The target is a protein kinase domain-containing protein from Ajellomycetaceae.

Target sequence: MKDVLLGIQELHAEGIIHLDIKAQNILLDGMSARLSDLGSTWPASPPSTGIAQPMPYRSPEILFDLQWSKEVDIWGWGMVYLHMIQAYLRPDIWGLYDRLPEEFSLDMSQMYEDRVRYDIFHDFQLSLAPYYQQCKDHWPRLDPKRQEVTLRSILEYLEFLEEDILLLERVLIPDPGLRPTAKEILHNGWLDGKCVQEMA

Starting minibinder: MEIITLKGVEPGDVTEDDVDKVVREHFGIDEDTEMKLFFRPFWSDSKDKLYALTQFIVNGENKGVLVAVEEKQ

Computed backbone of the complex, before any changes:
Amino acid sequence: MKDVLLGIQELHAEGIIHLDIKAQNILLDGMSARLSDLGSTWPASPPSTGIAQPMPYRSPEILFDLQWSKEVDIWGWGMVYLHMIQAYLRPDIWGLYDRLPEEFSLDMSQMYEDRVRYDIFHDFQLSLAPYYQQCKDHWPRLDPKRQEVTLRSILEYLEFLEEDILLLERVLIPDPGLRPTAKEILHNGWLDGKCVQEMA
Amino acid sequence: MEIITLKGVEPGDVTEDDVDKVVREHFGIDEDTEMKLFFRPFWSDSKDKLYALTQFIVNGENKGVLVAVEEKQ
């Protein structure tokens, strides 16, 4: 995962957004940012709007129709980190934001989008985030009991190590202006001595 | 995937016990049988209804069901 983040830093220094950070691209993208340019890369300036990123890894600013830029790649990186660890620790439990086999029918595609928006809204407590007040008209239905189930509580149930939970909490910041850059994550040594569990 | 209905429960009041009971009733799972549940309720804006996407494990078998919650009679 550190090599992927180095690739993201290089793209961002050149004013380019990857937009397609996902598990399938990690081994390929560890070689070159140009290999990732073929389908989905986007200029970082000016800020954009509209649909982008794969749904399991789509940032909340995109999910809620806000302006977005290079910070979306940091969210995508953090989500891949999360899903890879979950698949190692608890392969018996379905992926949190994955499209499940039961949701592959065309009739269920909109329900999948509804579920991901709903889950992200509550798991990351967007109703309490100042940045997301600007899209209050587009909020999913707020459920106070559902909001008590936080990302941390879910990761603890899934048996994540505390150090991995802390890393994810530092990276998966819903406000893109407060989300760390690739350079900051690499500079702060948060990945030093960490080993992503092998994919079995 | 099956869709089963949990009736007479307000959306904000759905508990693990409610989901456990309706799953056991539908699939014929005795109360003494060990069952592991994981579910996440969500409101579907497109369907205007509450669902609980439910995974349950009985005798080593991993199964799924969508539980629709009906608040009206």

Every complex described here is a computer model, and every binding outcome is a prediction rather than a measurement.

The first step puts R40I and K63Y on the binder, and predicted binding falls. Binder R40, in a loop, forms salt bridges with target D119 and D123 and a hydrogen bond to the backbone of L96. Isoleucine can make neither kind of bond and only grazes D119, which probably explains the decline. Position 63 gives up only a faint contact with target W94.

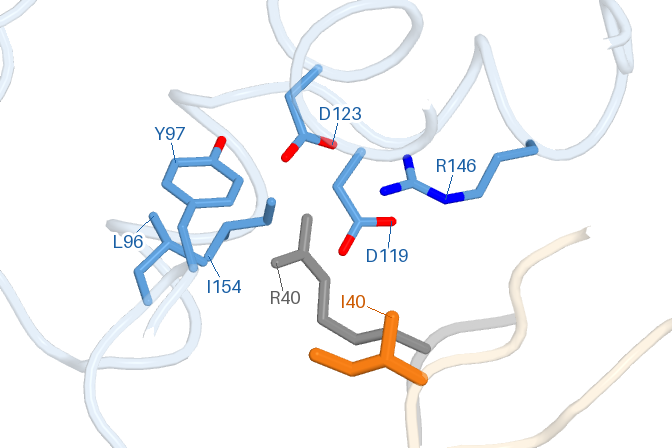
R40I near target L96, D119 and D123, with the old side chain gray, the new one orange and target residues blue. Dashes in these pictures mark polar contacts in a single prediction; the discussion ignores those that don't recur across predictions.

Introducing G12F and P41S sharply decreases predicted affinity, and the variant has no reliable docked position. In the parent, the backbone of binder G12 bonds to target K145, while P41 brushes Y118, D119 and R146. Glycine permits unusual turns and proline restricts them, so either swap might disturb its loop.

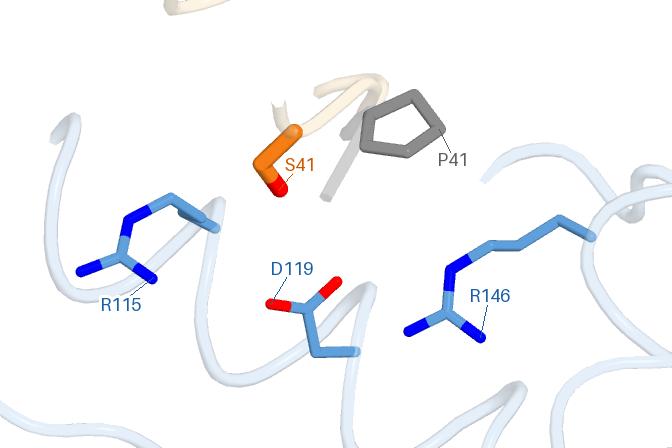
P41S with target R115, D119 and R146.

The predicted effect of K47E with G64P is stronger binding. Binder residue 47 rests against target M111 with either charge. In strand 5, P64 sits against target E102, which glycine hardly reached. Binder Q55 and I57 gain contact with target I93 and D92, respectively, though Q55 loses its bond to the D92 backbone. The proline ring may improve the fit, but the swaps are not tested apart. This design becomes the parent.

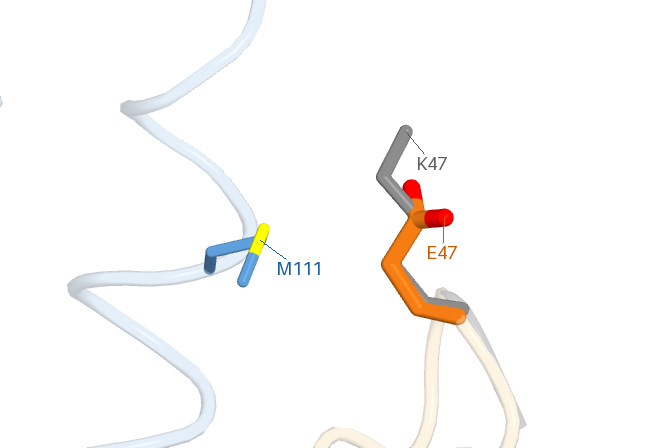
K47E beside target M111.

The P41N and L66Y swaps greatly reduce predicted affinity. Binder N41 leans on target R146, and Y66 extends beyond leucine's contact with M111 to hydrogen-bond with E103 and R115. However, binder F42 comes away from target R115 and Y118, and W43 from R141. The new bonds appear to be poor compensation for the displaced aromatic rings.

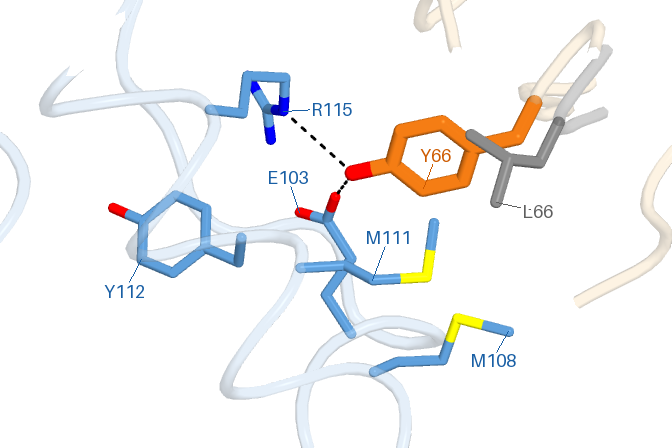
L66Y among target E103, M108, M111 and R115.

As far as modelled binding goes, R40E with S44L is severely detrimental. Binder E40 pairs with target R146 but brings negative charge toward D119 and D123, the former partners of arginine. L44, in strand 3, cannot make serine's hydrogen bond to target D114, and binder S46 loses its bonds to that aspartate too. Either disruption could be costly.

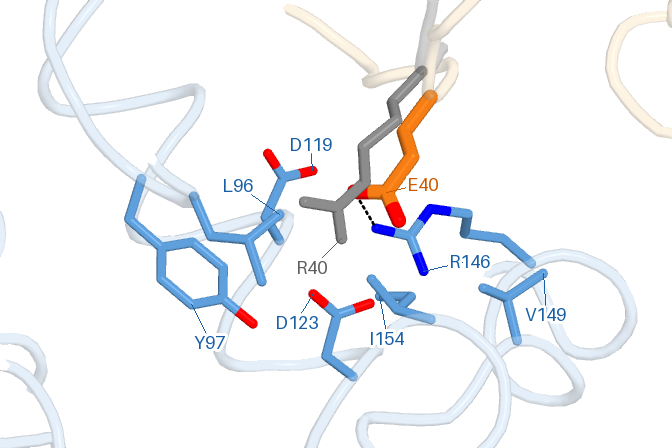
R40E near target D119, D123 and R146.

For the P41S and L53Y variant, binding is expected to deteriorate a great deal, and no convincing complex emerges. Binder L53, in strand 4, normally fits against target L100 and R115, where tyrosine may be too bulky. Yet every variant lacking P41 has fared badly, so the loop swap is also suspect.

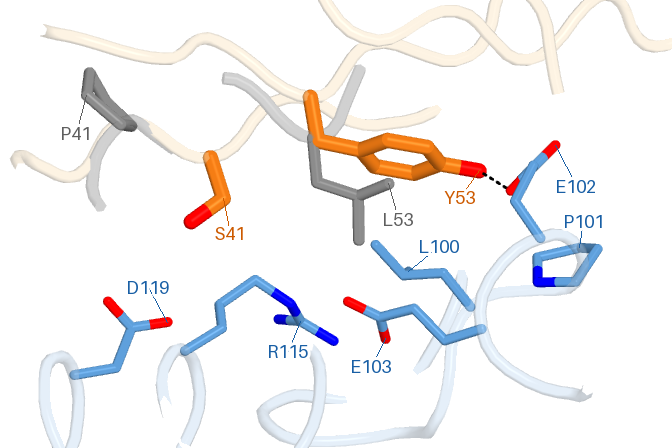
L53Y and P41S with target L100, E102, R115 and D119.

With F38Y and F42E on the binder, predicted binding drops far below the parent's, and the binder's placement is uncertain. F38, in strand 2, ordinarily lies against hydrophobic target residues I93, L96 and Y157, while F42 covers R115 and Y118. Trading the latter ring for a charge seems the harsher change, although the added hydroxyl at 38 may contribute.

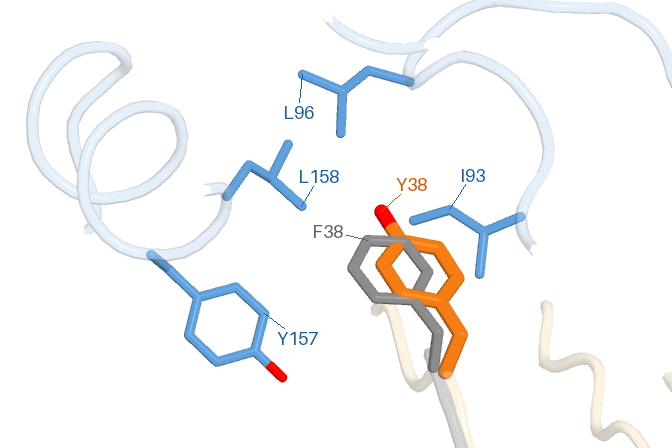
F38Y laid onto the parent's pose, with target I93, L96 and Y157.

Introducing F42Y and D45R lowers expected affinity. Binder Y42 preserves the ring's contacts with target R115 and Y118. R45 keeps its backbone bond to target D114 and reaches the backbones of D137 and W139, while binder R40 slips off the side of L96. These contacts offer no clear reason for the decline.

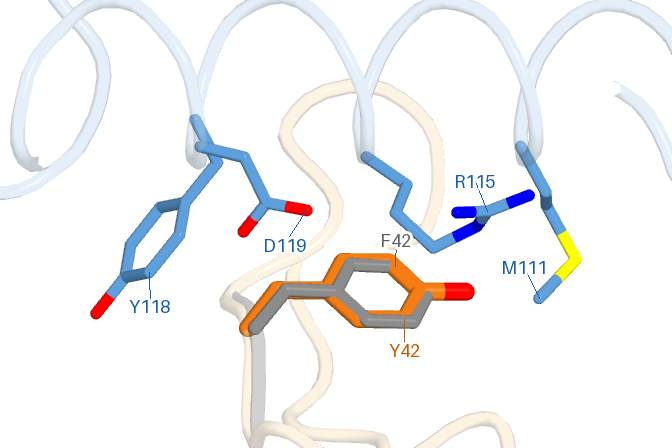
F42Y with target M111, R115, Y118 and D119.

The expected effect of D13N with Y51V is much weaker binding. Binder residue 13 loses only a marginal contact with target K145. In strand 4, Y51 lies against target M111, which the short valine scarcely reaches. Uncovering this hydrophobic side chain is a plausible cost.

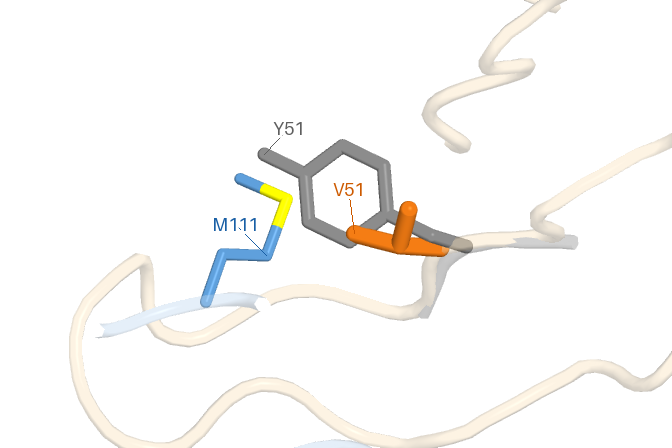
Y51V beside target M111.

The G8D and E16Y swaps enhance predicted affinity. Neither binder position, in a loop and helix 1 respectively, touches the target consistently before or after, and R40 no longer rests against target L96, though it still bonds to that backbone. The contacts do not explain the gain. Both swaps pass into the new parent.

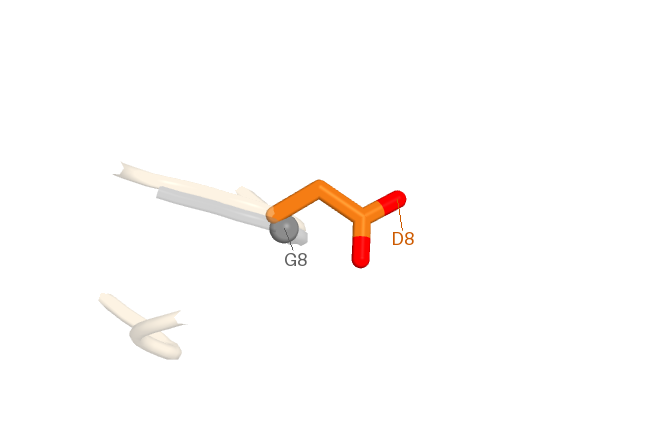
G8D, with no target residue close enough to be drawn.

As far as predicted binding goes, F38H with F42Y is about neutral, and the parent is retained. Binder H38 keeps contact with target I93, loses L96, and hydrogen-bonds to Y157 where phenylalanine simply lay against it. Y42 again covers target R115 and Y118. Both sites seem able to accept a more polar ring, at least in this combination.

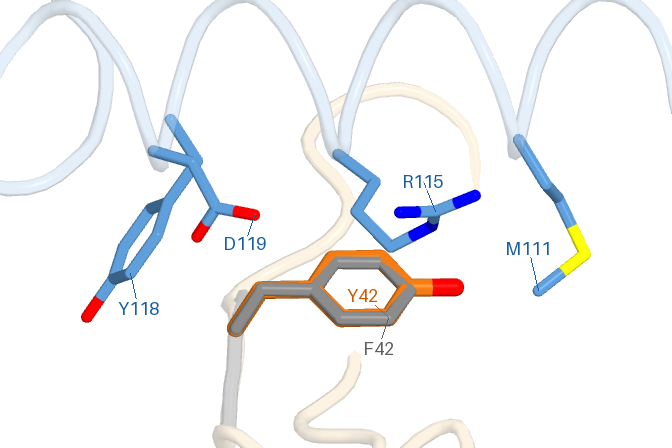
F42Y alongside target R115 and Y118.

For the L53A and N62F variant, computed binding worsens markedly. Binder A53 is too short to reach target L100 and R115. F62, in strand 5, meets target I93 and W94, but the bond from position 62 to the D92 backbone disappears. The added hydrophobic contact apparently cannot repay these losses.

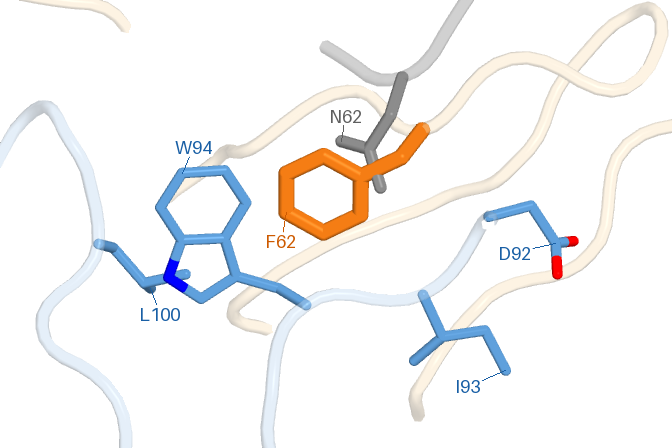
N62F near target D92, I93 and W94.

With N62E and P64N on the binder, predicted binding goes down. E62 loses the hydrogen bond to the backbone of target D92 and brings a like charge near that aspartate. N64 contacts target L100 instead of E102, and binder R40 loses its bond to the L96 backbone. The parent's strand 5 seems the better fit.

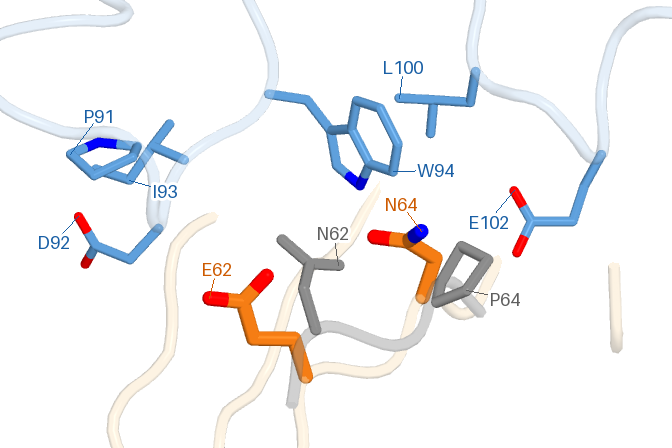
P64N and N62E with target D92, W94, L100 and E102.

Introducing F42Y and S44N greatly decreases predicted affinity. Binder Y42 retains its usual contacts, but neither N44 nor S46 bonds to target D114. Since Y42 was tolerated alongside H38, suspicion falls on position 44. Polar asparagine does no more to preserve these bonds than leucine did, suggesting that serine's small size matters.

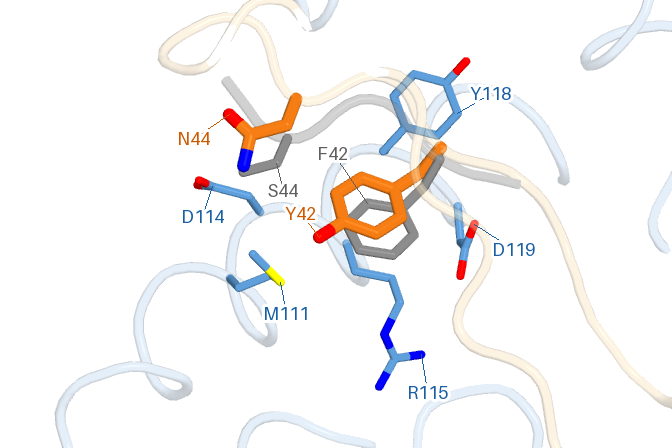
F42Y and S44N with target D114, R115 and Y118.

The predicted effect of Y51L with P64H is weaker binding. Unlike valine, binder L51 still reaches target M111. H64 loses proline's contact with target E102, and the contacts of binder Q55 with I93 and I57 with D92 vanish. These arrived in the step that introduced P64, hinting that proline helps seat this region.

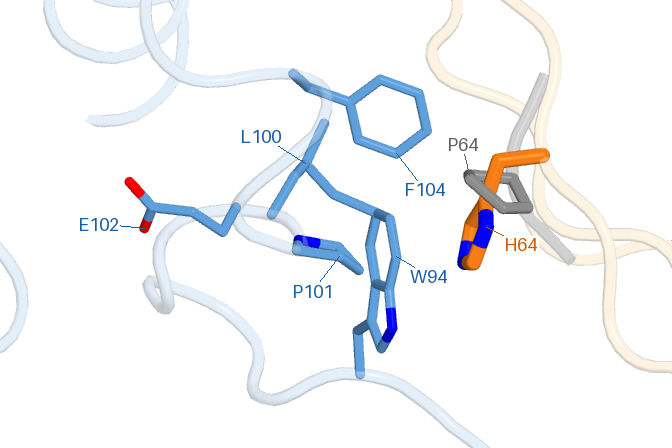
P64H near target W94, P101 and E102.

The R40K and S46Y swaps strongly reduce modelled affinity. Binder K40 keeps the salt bridges to target D119 and D123 but lacks arginine's bond to the L96 backbone. The bulky Y46 abandons target D114 for D107 and M111. Preserving the charge at 40 is evidently insufficient in this pair, and the lost D114 bonds may matter most.

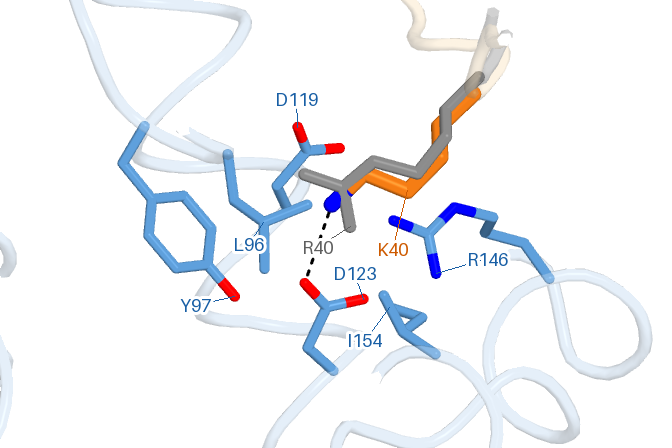
R40K near target L96, D119 and D123.

As far as predicted binding goes, M1Y with W43E is highly detrimental, leaving no trustworthy docked structure. In the parent, binder M1 touches target E102 and M108, and W43 in strand 3 lies against Y118 and R141. Glutamate cannot replace tryptophan's broad face, a likely cause, though the terminal swap may share the blame.

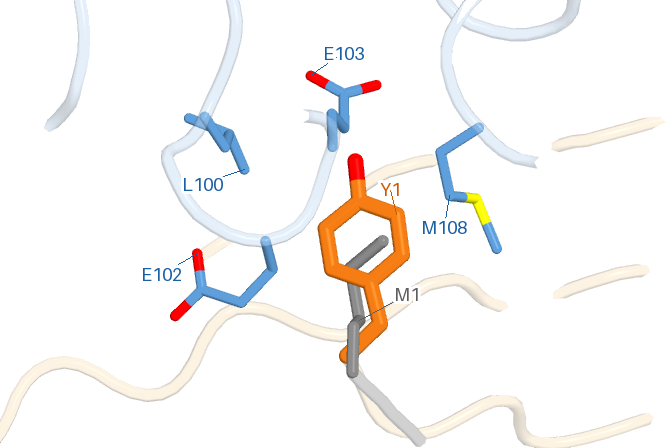
M1Y laid onto the parent's pose, with target E102 and M108.

For the F42M and I57A variant, binding is predicted to deteriorate steeply. Binder M42 still touches target R115 and Y118 and adds M108, while A57 nearly loses D92. The binder shifts on the target, breaking bonds from S44 and S46 to target D114. A flexible chain at 42 or a smaller one at 57 may hold it in place less well.

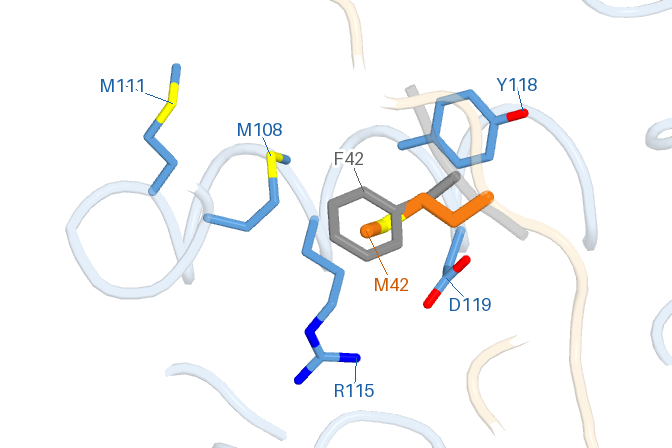
F42M with target M108, R115 and Y118.

The best design overall carries G8D, E16Y, K47E and G64P. Its modelled interface is confident, and it is predicted to bind far better than the starting design.

Final sequence: MEIITLKDVEPGDVTYDDVDKVVREHFGIDEDTEMKLFFRPFWSDSEDKLYALTQFIVNGENKPVLVAVEEKQ

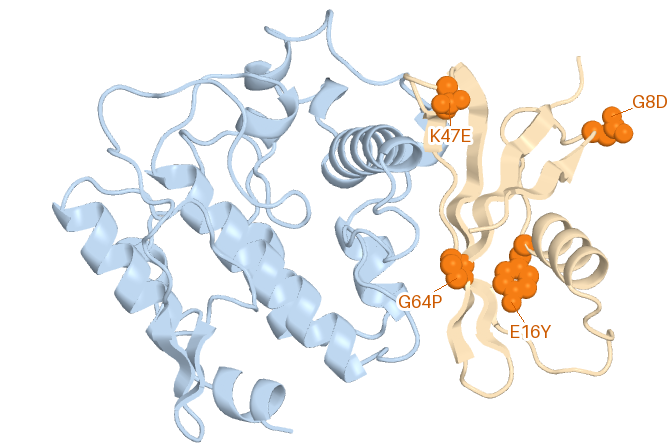
The final complex, with the target pale blue, the binder pale orange and side chains that differ from the start as orange spheres.

Because the swaps come in pairs, the preferences at single positions remain inferences. The predictions favor a binder that meets the target's acidic residues with well-fitted partners: arginine at binder position 40 for D119, D123 and the L96 backbone, and small serines at 44 and 46 for D114. Around these they favor rings, with phenylalanine or perhaps histidine at 38 against target I93 and Y157, phenylalanine or tyrosine at 42 against R115 and Y118, and tryptophan at 43 against Y118 and R141.

Elsewhere on the binder, they favor a side chain at 51 long enough to cover target M111, medium-sized hydrophobic residues at 53, 57 and 66, asparagine at 62 for the target's D92 backbone, and prolines at 41 and 64. They disfavor acidic residues at 40, 42 or 43, larger side chains at 44 or 46, and new contacts gained by displacing established ones.